Scientist: The target is YkoT, a bacterial glycosyltransferase, and the binder is a 63-residue minibinder.

Target sequence: MPDDVFIIIPCYNETAVIRQTVKQLLPLGHQLVIVDDGSTQSPWPQLQDLPVHFLRHPVNLGQGAALQTGMDYAKARLARAVIHFDADGQHDAGDIPRFLAALDDGADVVIGSRFLRPEDVKRIPVTKRWLLQAARIVNGLFTRVWLSDAHNGFRALNRKALDKIRLAENRMAHATEIIAQIRTHRLVIRELPTAIGYSDYARAKGQKWYHAFNILIDLILNKIL

Starting binder: MSEAMVIFDTIVDHFLKNDDPDSEEALEELERQIRLGLADHPKAEYKPHPYKLITPDAIYNYN

Predicted starting complex, target first:
């Protein structure tokens, strides 16, 4: 019988790394669902020889839409659990057994956290560490669910959570939407420590965060006006 | 403030996932993603998205 754990891998223009990510996951023996969210160059040629489910959106709809497509697909195939696993090599496939064990131990949703191992936290650049702490606080105020790493895309959902969570936000707001729905549906959530990926060591370059702030201000002013 | 949530989550993701988030090209993409998220937001509701299933021929030759 086919395995009933599905790993959902949203993919948009990750052609250079997607094959490596998929090959890391293959030894686990779970069903792999790649959702190509309208990539400019299809990743299919790099995956066609691997035992994966390949779903393609006709255009780019957003990561939330890709995750929902993958969850709908897995649910139709009687998944008992799904894993959200990013295509970009940030996550460690070796953590998946611990996530599944936590679901078996009573959690409905498991979310990875880069902040639960003090030694790993020290390796995050200070500016990125502050951004993630601010994001945790803003998310907690909005959702009333206090997580140490609210924007971690490495998640596990059991069948109960899979049946109740419905993503309406197609793009990055789905991250907060998931947390808000955990609260609304009274799902049991756990955080597990996860390894910090190589890209978490972001290069020491001048951050022009004031440009992002100016974009925010301009968009708000244009919306009001 | 759900529009504020859309903007905030998009900015956080951009700076979390990009190696060079301050480049002119990256900031133009950030602005595009914010505009797309805001444009989608007033219509946000759960509905199935269209997709094509592509079956790999090589799965039957797995070693």
């Amino acid at each position: 019988m086919p395995d009933d754990v599905f790993i959902i891998i949203p993919c948009y223009n990750e052609t250079a790394v997607i094959r490596q990510t998929v090959k890391q996951l293959l030894p686990l023996g779970h069903q792999l669902v790649i959702v190509d969210d309208g990539s400019t160059q299809s990743p299919w040629p790099q995956l066609q020889d691997l035992p994966v489910h390949f779903l393609r959106h006709p255009v780019n709809l957003g990561q939330g839409a890709a995750l929902q497509t993958g969850m709908d697909y897995a649910k139709a195939r009687l998944a008992r659990a799904v894993i959200h696993f990013d295509a970009d090599g940030q996550h460690d496939a070796g953590d998946i057994p611990r996530f599944l064990a936590a679901l078996d131990d009573g959690a409905d949703v498991v979310i990875g956290s880069r902040f639960l191992r003090p030694e790993d936290v020290k390796r995050i650049p200070v500016t990125k560490r502050w951004l993630l702490q601010a994001a945790r606080i803003v998310n907690g105020l909005f959702t009333r669910v206090w997580l140490s790493d609210a924007h971690n895309g490495f998640r596990a959902l059991n069948r109960k959570a899979l049946d109740k969570i419905r993503l309406a936000e197609n793009r990055m707001a789905h991250a907060t939407e998931i947390i808000a729905q955990i609260r609304t549906h009274r799902l049991v959530i756990r955080e597990l420590p996860t390894a910090i990926g190589y890209s978490d060591y972001a290069r020491a370059k001048g951050q022009k965060w004031y440009h992002a702030f100016n974009i925010l201000i301009d968009l708000i002013l244009n919306k009001i006006l | 403030m759900s529009e504020a949530m859309v903007i905030f989550d998009t900015i956080v993701d951009h700076f979390l996932k990009n190696d060079d988030p301050d480049s002119e090209e990256a900031l133009e993409e950030l602005e595009r993603q914010i505009r797309l998220g805001l444009a989608d937001h007033p219509k946000a509701e759960y509905k199935p998205h269209p997709y094509k299933l592509i079956t790999p021929d090589a799965i039957y030759n797995y070693n």

Where does the binder sit?

Colleague: Its first helix lies along a partly hydrophobic surface that includes the target's Val138, Phe142 and Thr176. Its second helix reaches target Glu169 and Arg171, and its first strand pairs with a target strand at Phe54 and Arg56. Every structure and binding verdict here is computed, not measured. Each variant is compared with the working design, meaning the best so far.

Scientist: Is predicted binding worse or better with M5I and K47P?

Colleague: Worse. Binder Ile5 keeps methionine's contacts with target Phe142 and Thr176, and position 47 has no steady contact either way. Binder Tyr46 loses its packing against target Asp72, so proline may disturb that loop, but the mutations aren't separated.

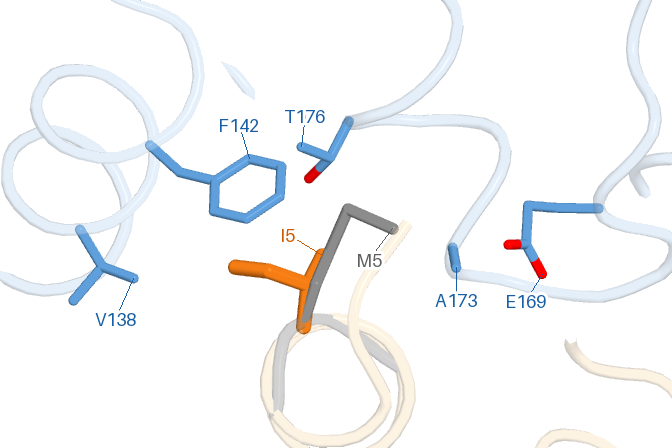
M5I near target Phe142 and Thr176, with the old side chain gray, the new one orange and target residues blue. In every panel, a dashed line is a polar contact in that particular model; only those that persist from model to model count as bonds in the text.

Scientist: How would you tag M5W with G37E: better, worse or tie?

Colleague: Far worse, by prediction. Binder Met5 rests against target Phe142 and Thr176, and binder Gly37 grazes target Arg171, but the variant cannot be placed reliably. Added bulk at either position could be responsible.

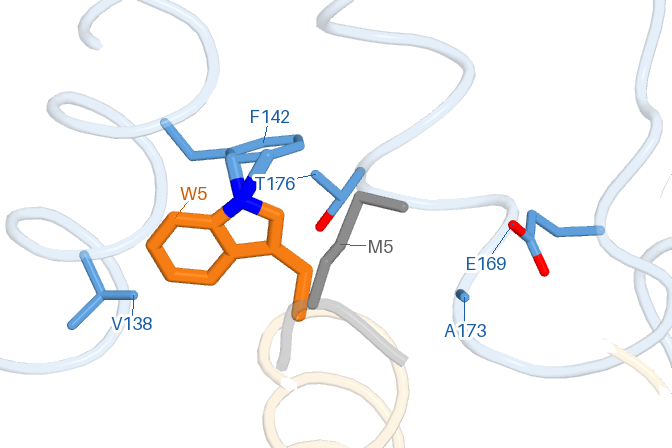
M5W beside target Val138, Phe142 and Thr176.

Scientist: Would E3K with H41S be a gain or a loss?

Colleague: A predicted loss. Reversing the charge at binder position 3 removes a salt bridge to target Lys223, and the short Ser41 lacks histidine's hydrogen bond to target Glu169. Either missing link could matter.

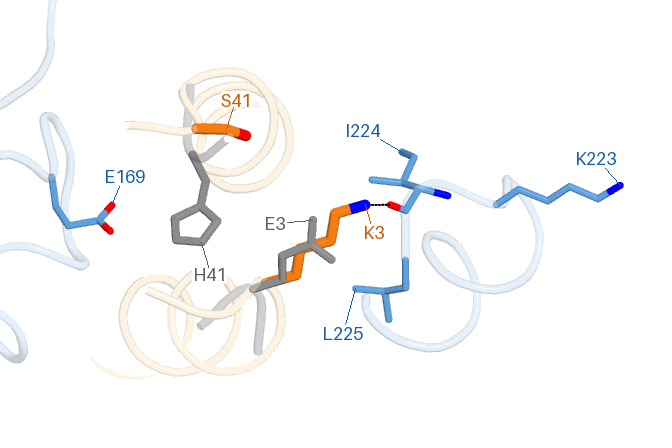
E3K and H41S with target Glu169, Lys223, Ile224 and Leu225.

Scientist: What happens to affinity with D9S and I54E?

Colleague: Predicted affinity falls. Binder Asp9, in the first helix, hydrogen-bonds to target His151 and Thr176, which serine hardly reaches. Binder Glu54 keeps the strand pairing but puts a charge against the target's aromatic Trp44 and Phe54, probably a poorer match than isoleucine.

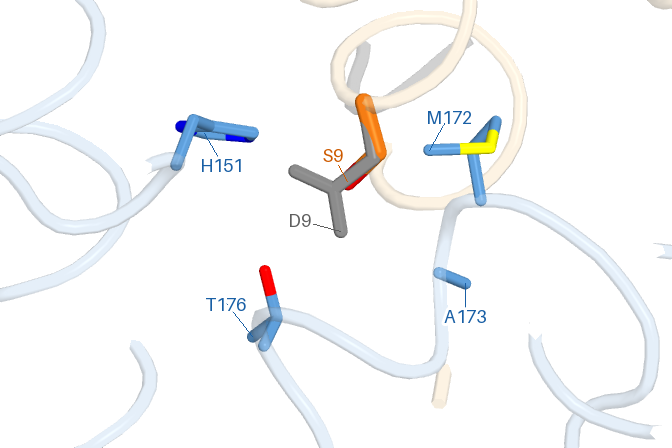
D9S among target His151, Met172, Ala173 and Thr176.

Scientist: Should K17R with P56K be avoided?

Colleague: No, it boosts predicted binding, and both mutations enter the working design. Binder Lys17 forms a salt bridge with target Asp86; arginine's broader charged group keeps it, adds one to Asp88 and hydrogen-bonds to Gln63. That seems the likelier source of the gain, since binder Lys56 only brushes target Trp44, where proline sits snugly.

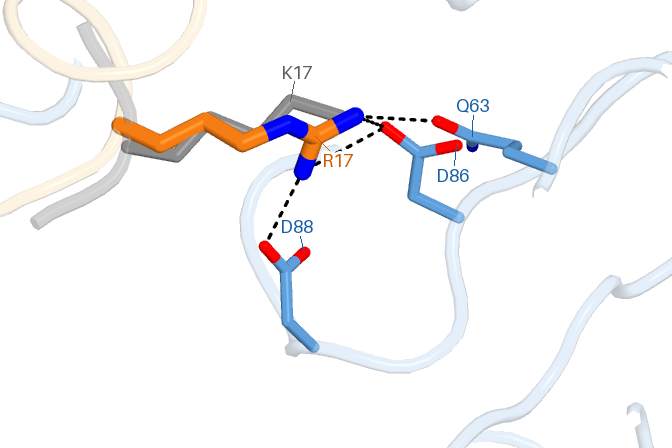
K17R with target Gln63, Asp86 and Asp88.

Scientist: Is binding worse or better with D22K and Y51I?

Colleague: Much worse in the prediction, with no trustworthy placement. In the working design, loop residue Asp22 meets target His211, and strand residue Tyr51 lies against target Leu55, Thr69 and Tyr73. Losing the ring or reversing the charge may be to blame.

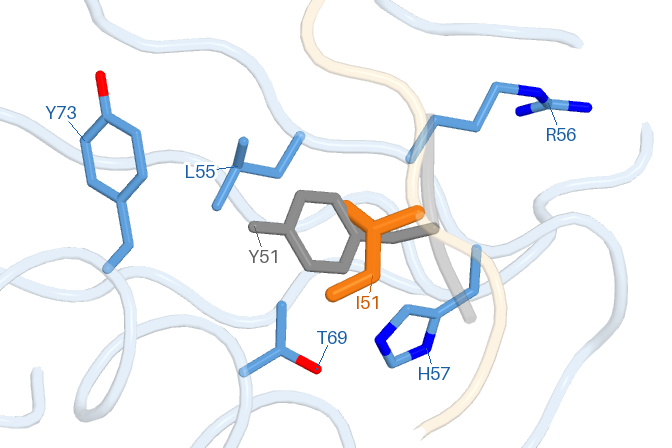
Y51I near target Leu55, Thr69 and Tyr73.

Scientist: Better, worse or tie for D13N with D19E?

Colleague: A predicted tie, so neither is kept. Binder Asn13 leans on target Met172 as aspartate does, suggesting the charge is dispensable, and loop position 19 remains peripheral. Binder Arg17 loses its hydrogen bond to target Gln63 without evident cost.

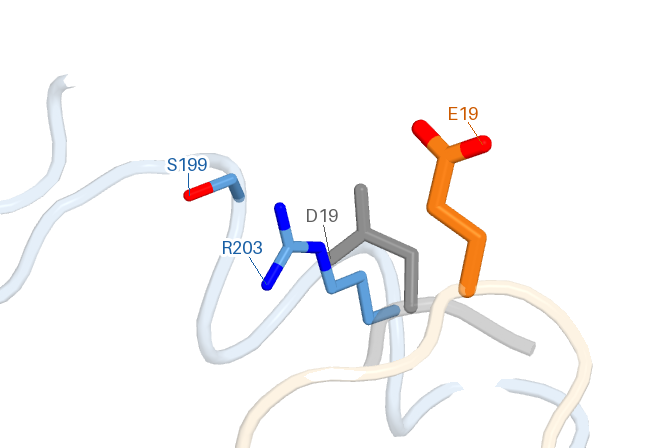
D19E near target Ser199 and Arg203.

Scientist: Would M5I with I7M be a gain or a loss?

Colleague: A computed gain, and both carry forward. Binder Ile5 holds target Phe142 and Thr176 but gives up Val138, while binder Met7 settles against target Leu216, which isoleucine only skims. Binder Asp22 and Glu31 also gain contacts with target Lys208 and Ile215. M5I has now appeared in both a loss and a gain, so its context seems to matter.

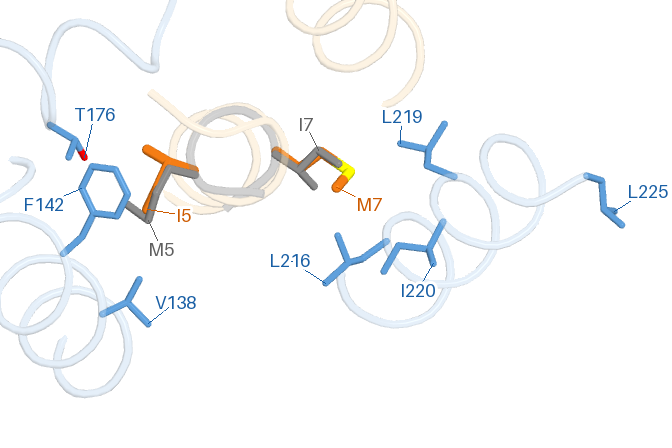
M5I and I7M with target Phe142, Thr176 and Leu216.

Scientist: How does affinity change with M7I and P42K?

Colleague: Predicted affinity rises, and the working design takes both. The restored binder Ile7 meets target Leu225 instead of Leu216, and binder Phe15 gains target Ile215. Position 42 has no lasting contact before or after, but neighboring His41 now nestles against target Glu169. Removing proline may let the second helix settle, though the contacts don't establish that.

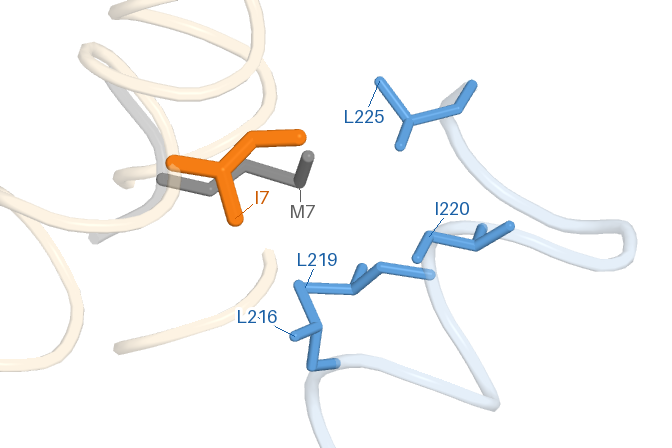
M7I among target Leu216, Leu219 and Leu225.

Scientist: Should D13E with R17Y be avoided?

Colleague: Not necessarily; it's predicted to be neutral, and isn't adopted. Binder Tyr17 trades the salt bridges to target Asp86 and Asp88 for hydrogen bonds to Arg114 and the His151 backbone. Binder Glu13 also bonds to target His151. The new bonds may offset the lost charge pairing.

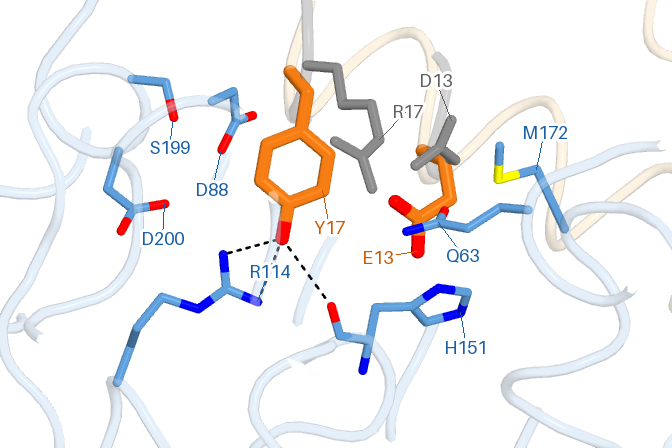
R17Y and D13E with target Asp88, Arg114, His151 and Met172.

Scientist: Is modelled binding worse or better with M1S and I5Y?

Colleague: Worse. Binder Met1 lies across target Glu169, Thr176 and Glu177, whereas serine merely grazes Phe142. Binder Tyr5 retains isoleucine's partners and adds target Ala173 and a hydrogen bond to Glu169. Those additions apparently don't repay the lost methionine or the cost of fitting a ring.

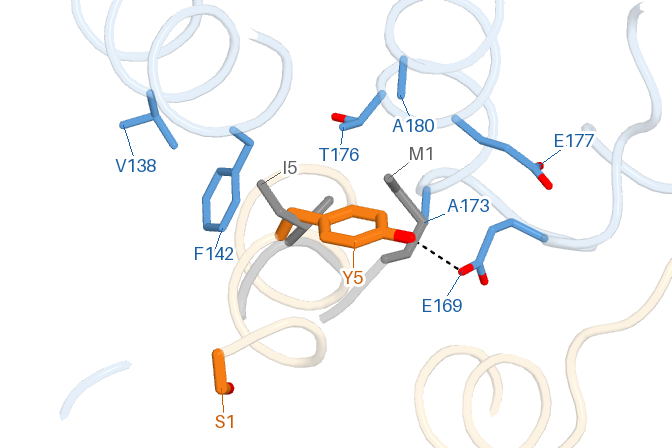
I5Y and M1S with target Phe142, Glu169, Thr176 and Glu177.

Scientist: Which tag fits I5W with D13I: better, worse or tie?

Colleague: Worse, by a large predicted margin. Binder Ile5 contacts target Phe142 and Thr176, and binder Asp13 contacts target Met172, but the variant finds no dependable arrangement. Both variants with Trp5 behave this way, which suggests crowding, although each carries another mutation.

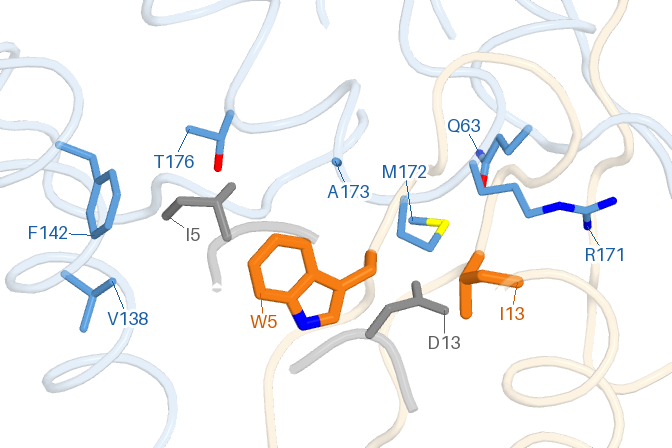
I5W and D13I, laid onto the earlier design's pose, near target Phe142, Met172 and Thr176.

Scientist: Would I54V with K56W be a gain or a loss?

Colleague: A large predicted loss. Binder Val54 preserves the strand pairing and contacts with target Trp44 and Phe54, but loses Arg56. At binder position 56, tryptophan replaces a glancing contact with packing against target Leu50 and Pro51. Binder Asp22 also loses its hydrogen bond to target His211. These modest changes don't readily explain so large a drop.

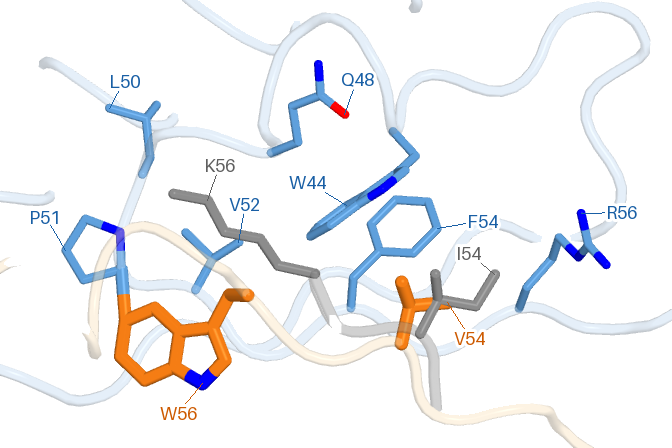
I54V and K56W with target Trp44, Leu50, Pro51, Phe54 and Arg56.

Scientist: Describe the change in affinity with F8L and Y46F.

Colleague: Predicted affinity holds steady, and the working design stays. Binder Leu8 covers target Ala135 and Val138 as phenylalanine does. Binder Phe46 keeps target Gln68 and Arg166 but cannot hydrogen-bond to Asp72. Neither the ring at 8 nor the hydroxyl at 46 appears essential.

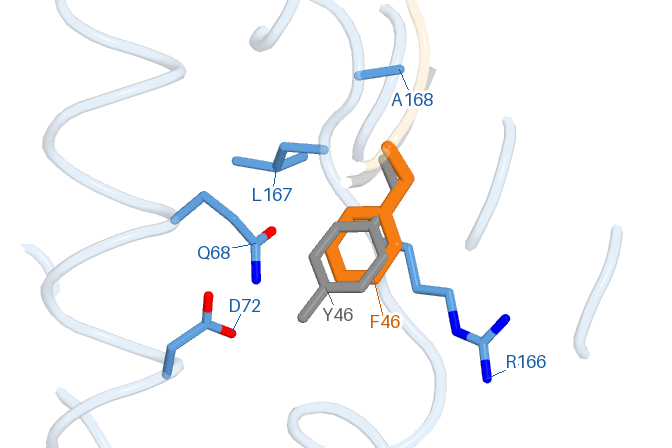
Y46F beside target Gln68, Asp72 and Arg166.

Scientist: Should R17W with Y51M be avoided?

Colleague: Yes, predicted binding drops. Binder Trp17 rests on target Gln90 and Arg114, giving up the salt bridges to Asp86 and Asp88. Binder Met51 keeps target Leu55 and Thr69 but loses Tyr73. Both the lost charge and the lost aromatic contact could contribute.

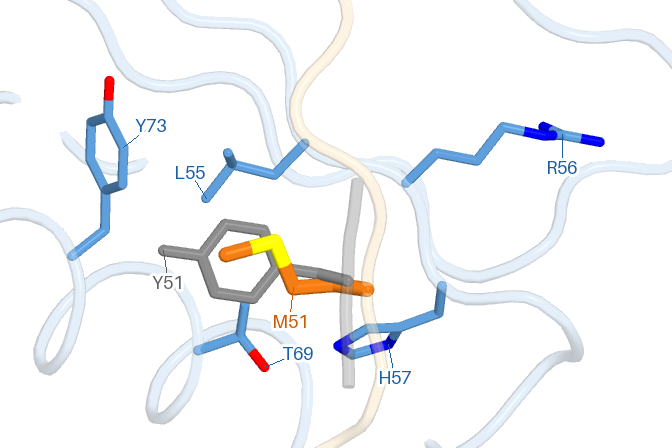
Y51M near target Leu55, Thr69 and Tyr73.

Scientist: Is binding worse or better with D13Y and R35Y?

Colleague: It's predicted to be worse. Binder Tyr13 keeps target Met172, adds His151 and Ala175, and hydrogen-bonds to the His151 backbone. Binder position 35 loses only a faint touch on target Ile224. The direct contacts don't explain the decline, though shifts at binder Ile7 and Phe15 hint that the first helix sits differently.

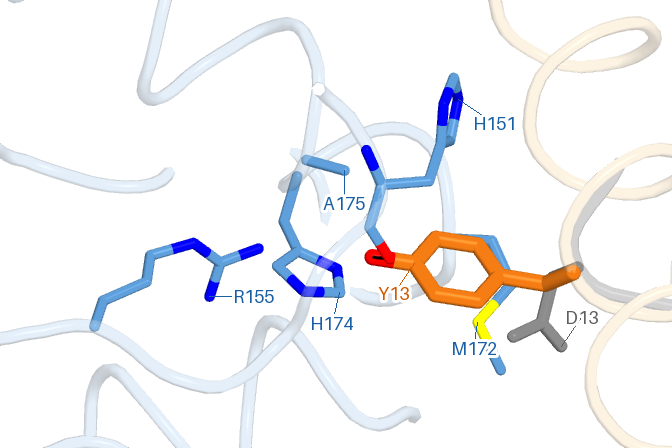
D13Y among target His151, Met172 and Ala175.

Scientist: Is H41Y with Y62D better, worse or a tie?

Colleague: Far worse, as modelled. Binder Tyr41 loses histidine's hydrogen bond and close fit to target Glu169, while binder Asp62 loses tyrosine's marginal contact with target Arg77. Hydrophobic contacts with target Ile215, Ile224 and Leu225 also go. His41 is the likelier key, but isn't isolated.

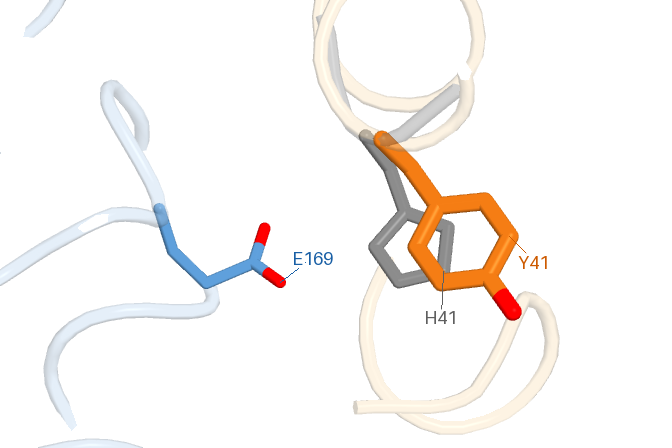
H41Y beside target Glu169.

Scientist: Which design is best overall?

Colleague: The one carrying M5I, K17R, P42K and P56K, with position 7 back at isoleucine. It is predicted to bind far better than the start, with a confidently modelled interface.

Final binder: MSEAIVIFDTIVDHFLRNDDPDSEEALEELERQIRLGLADHKKAEYKPHPYKLITKDAIYNYN

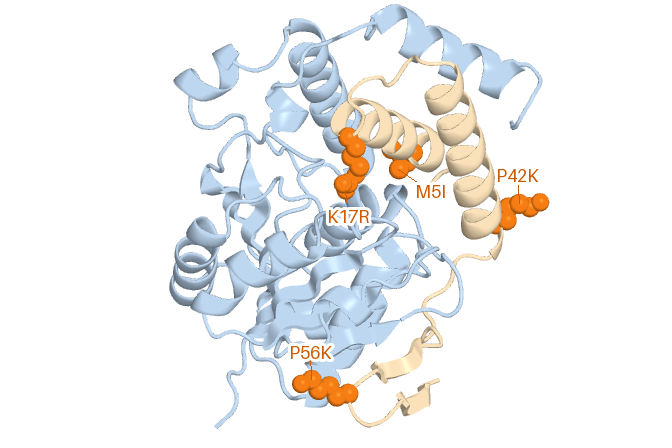
The final complex, with the target pale blue, the binder pale orange and side chains that differ from the start as orange spheres.

Scientist: So what does this target want from a binder?

Colleague: Since the mutations come in pairs, preferences at single positions are inferences. The predictions favor a hydrophobic face on the binder's first helix: a medium-sized side chain at 5 against target Phe142, phenylalanine or leucine at 8, and Met1, Ile7, Ile11 and Phe15 alongside. They also favor well-placed polar groups: binder Asp9 for target His151 and Thr176, binder His41 for target Glu169, and binder Arg17 for target Asp86 and Asp88, although Tyr17 with Glu13 does about as well.

Further along the binder, they favor a ring at 46, tyrosine at 51 against target Tyr73, and isoleucine at 54 on the paired strand. They disfavor variants with large aromatics at 5 or 56, isoleucine or tyrosine at 13, a smaller or charged side chain at 54, or replacements for Asp9, His41 or Tyr51, even when those variants make new contacts.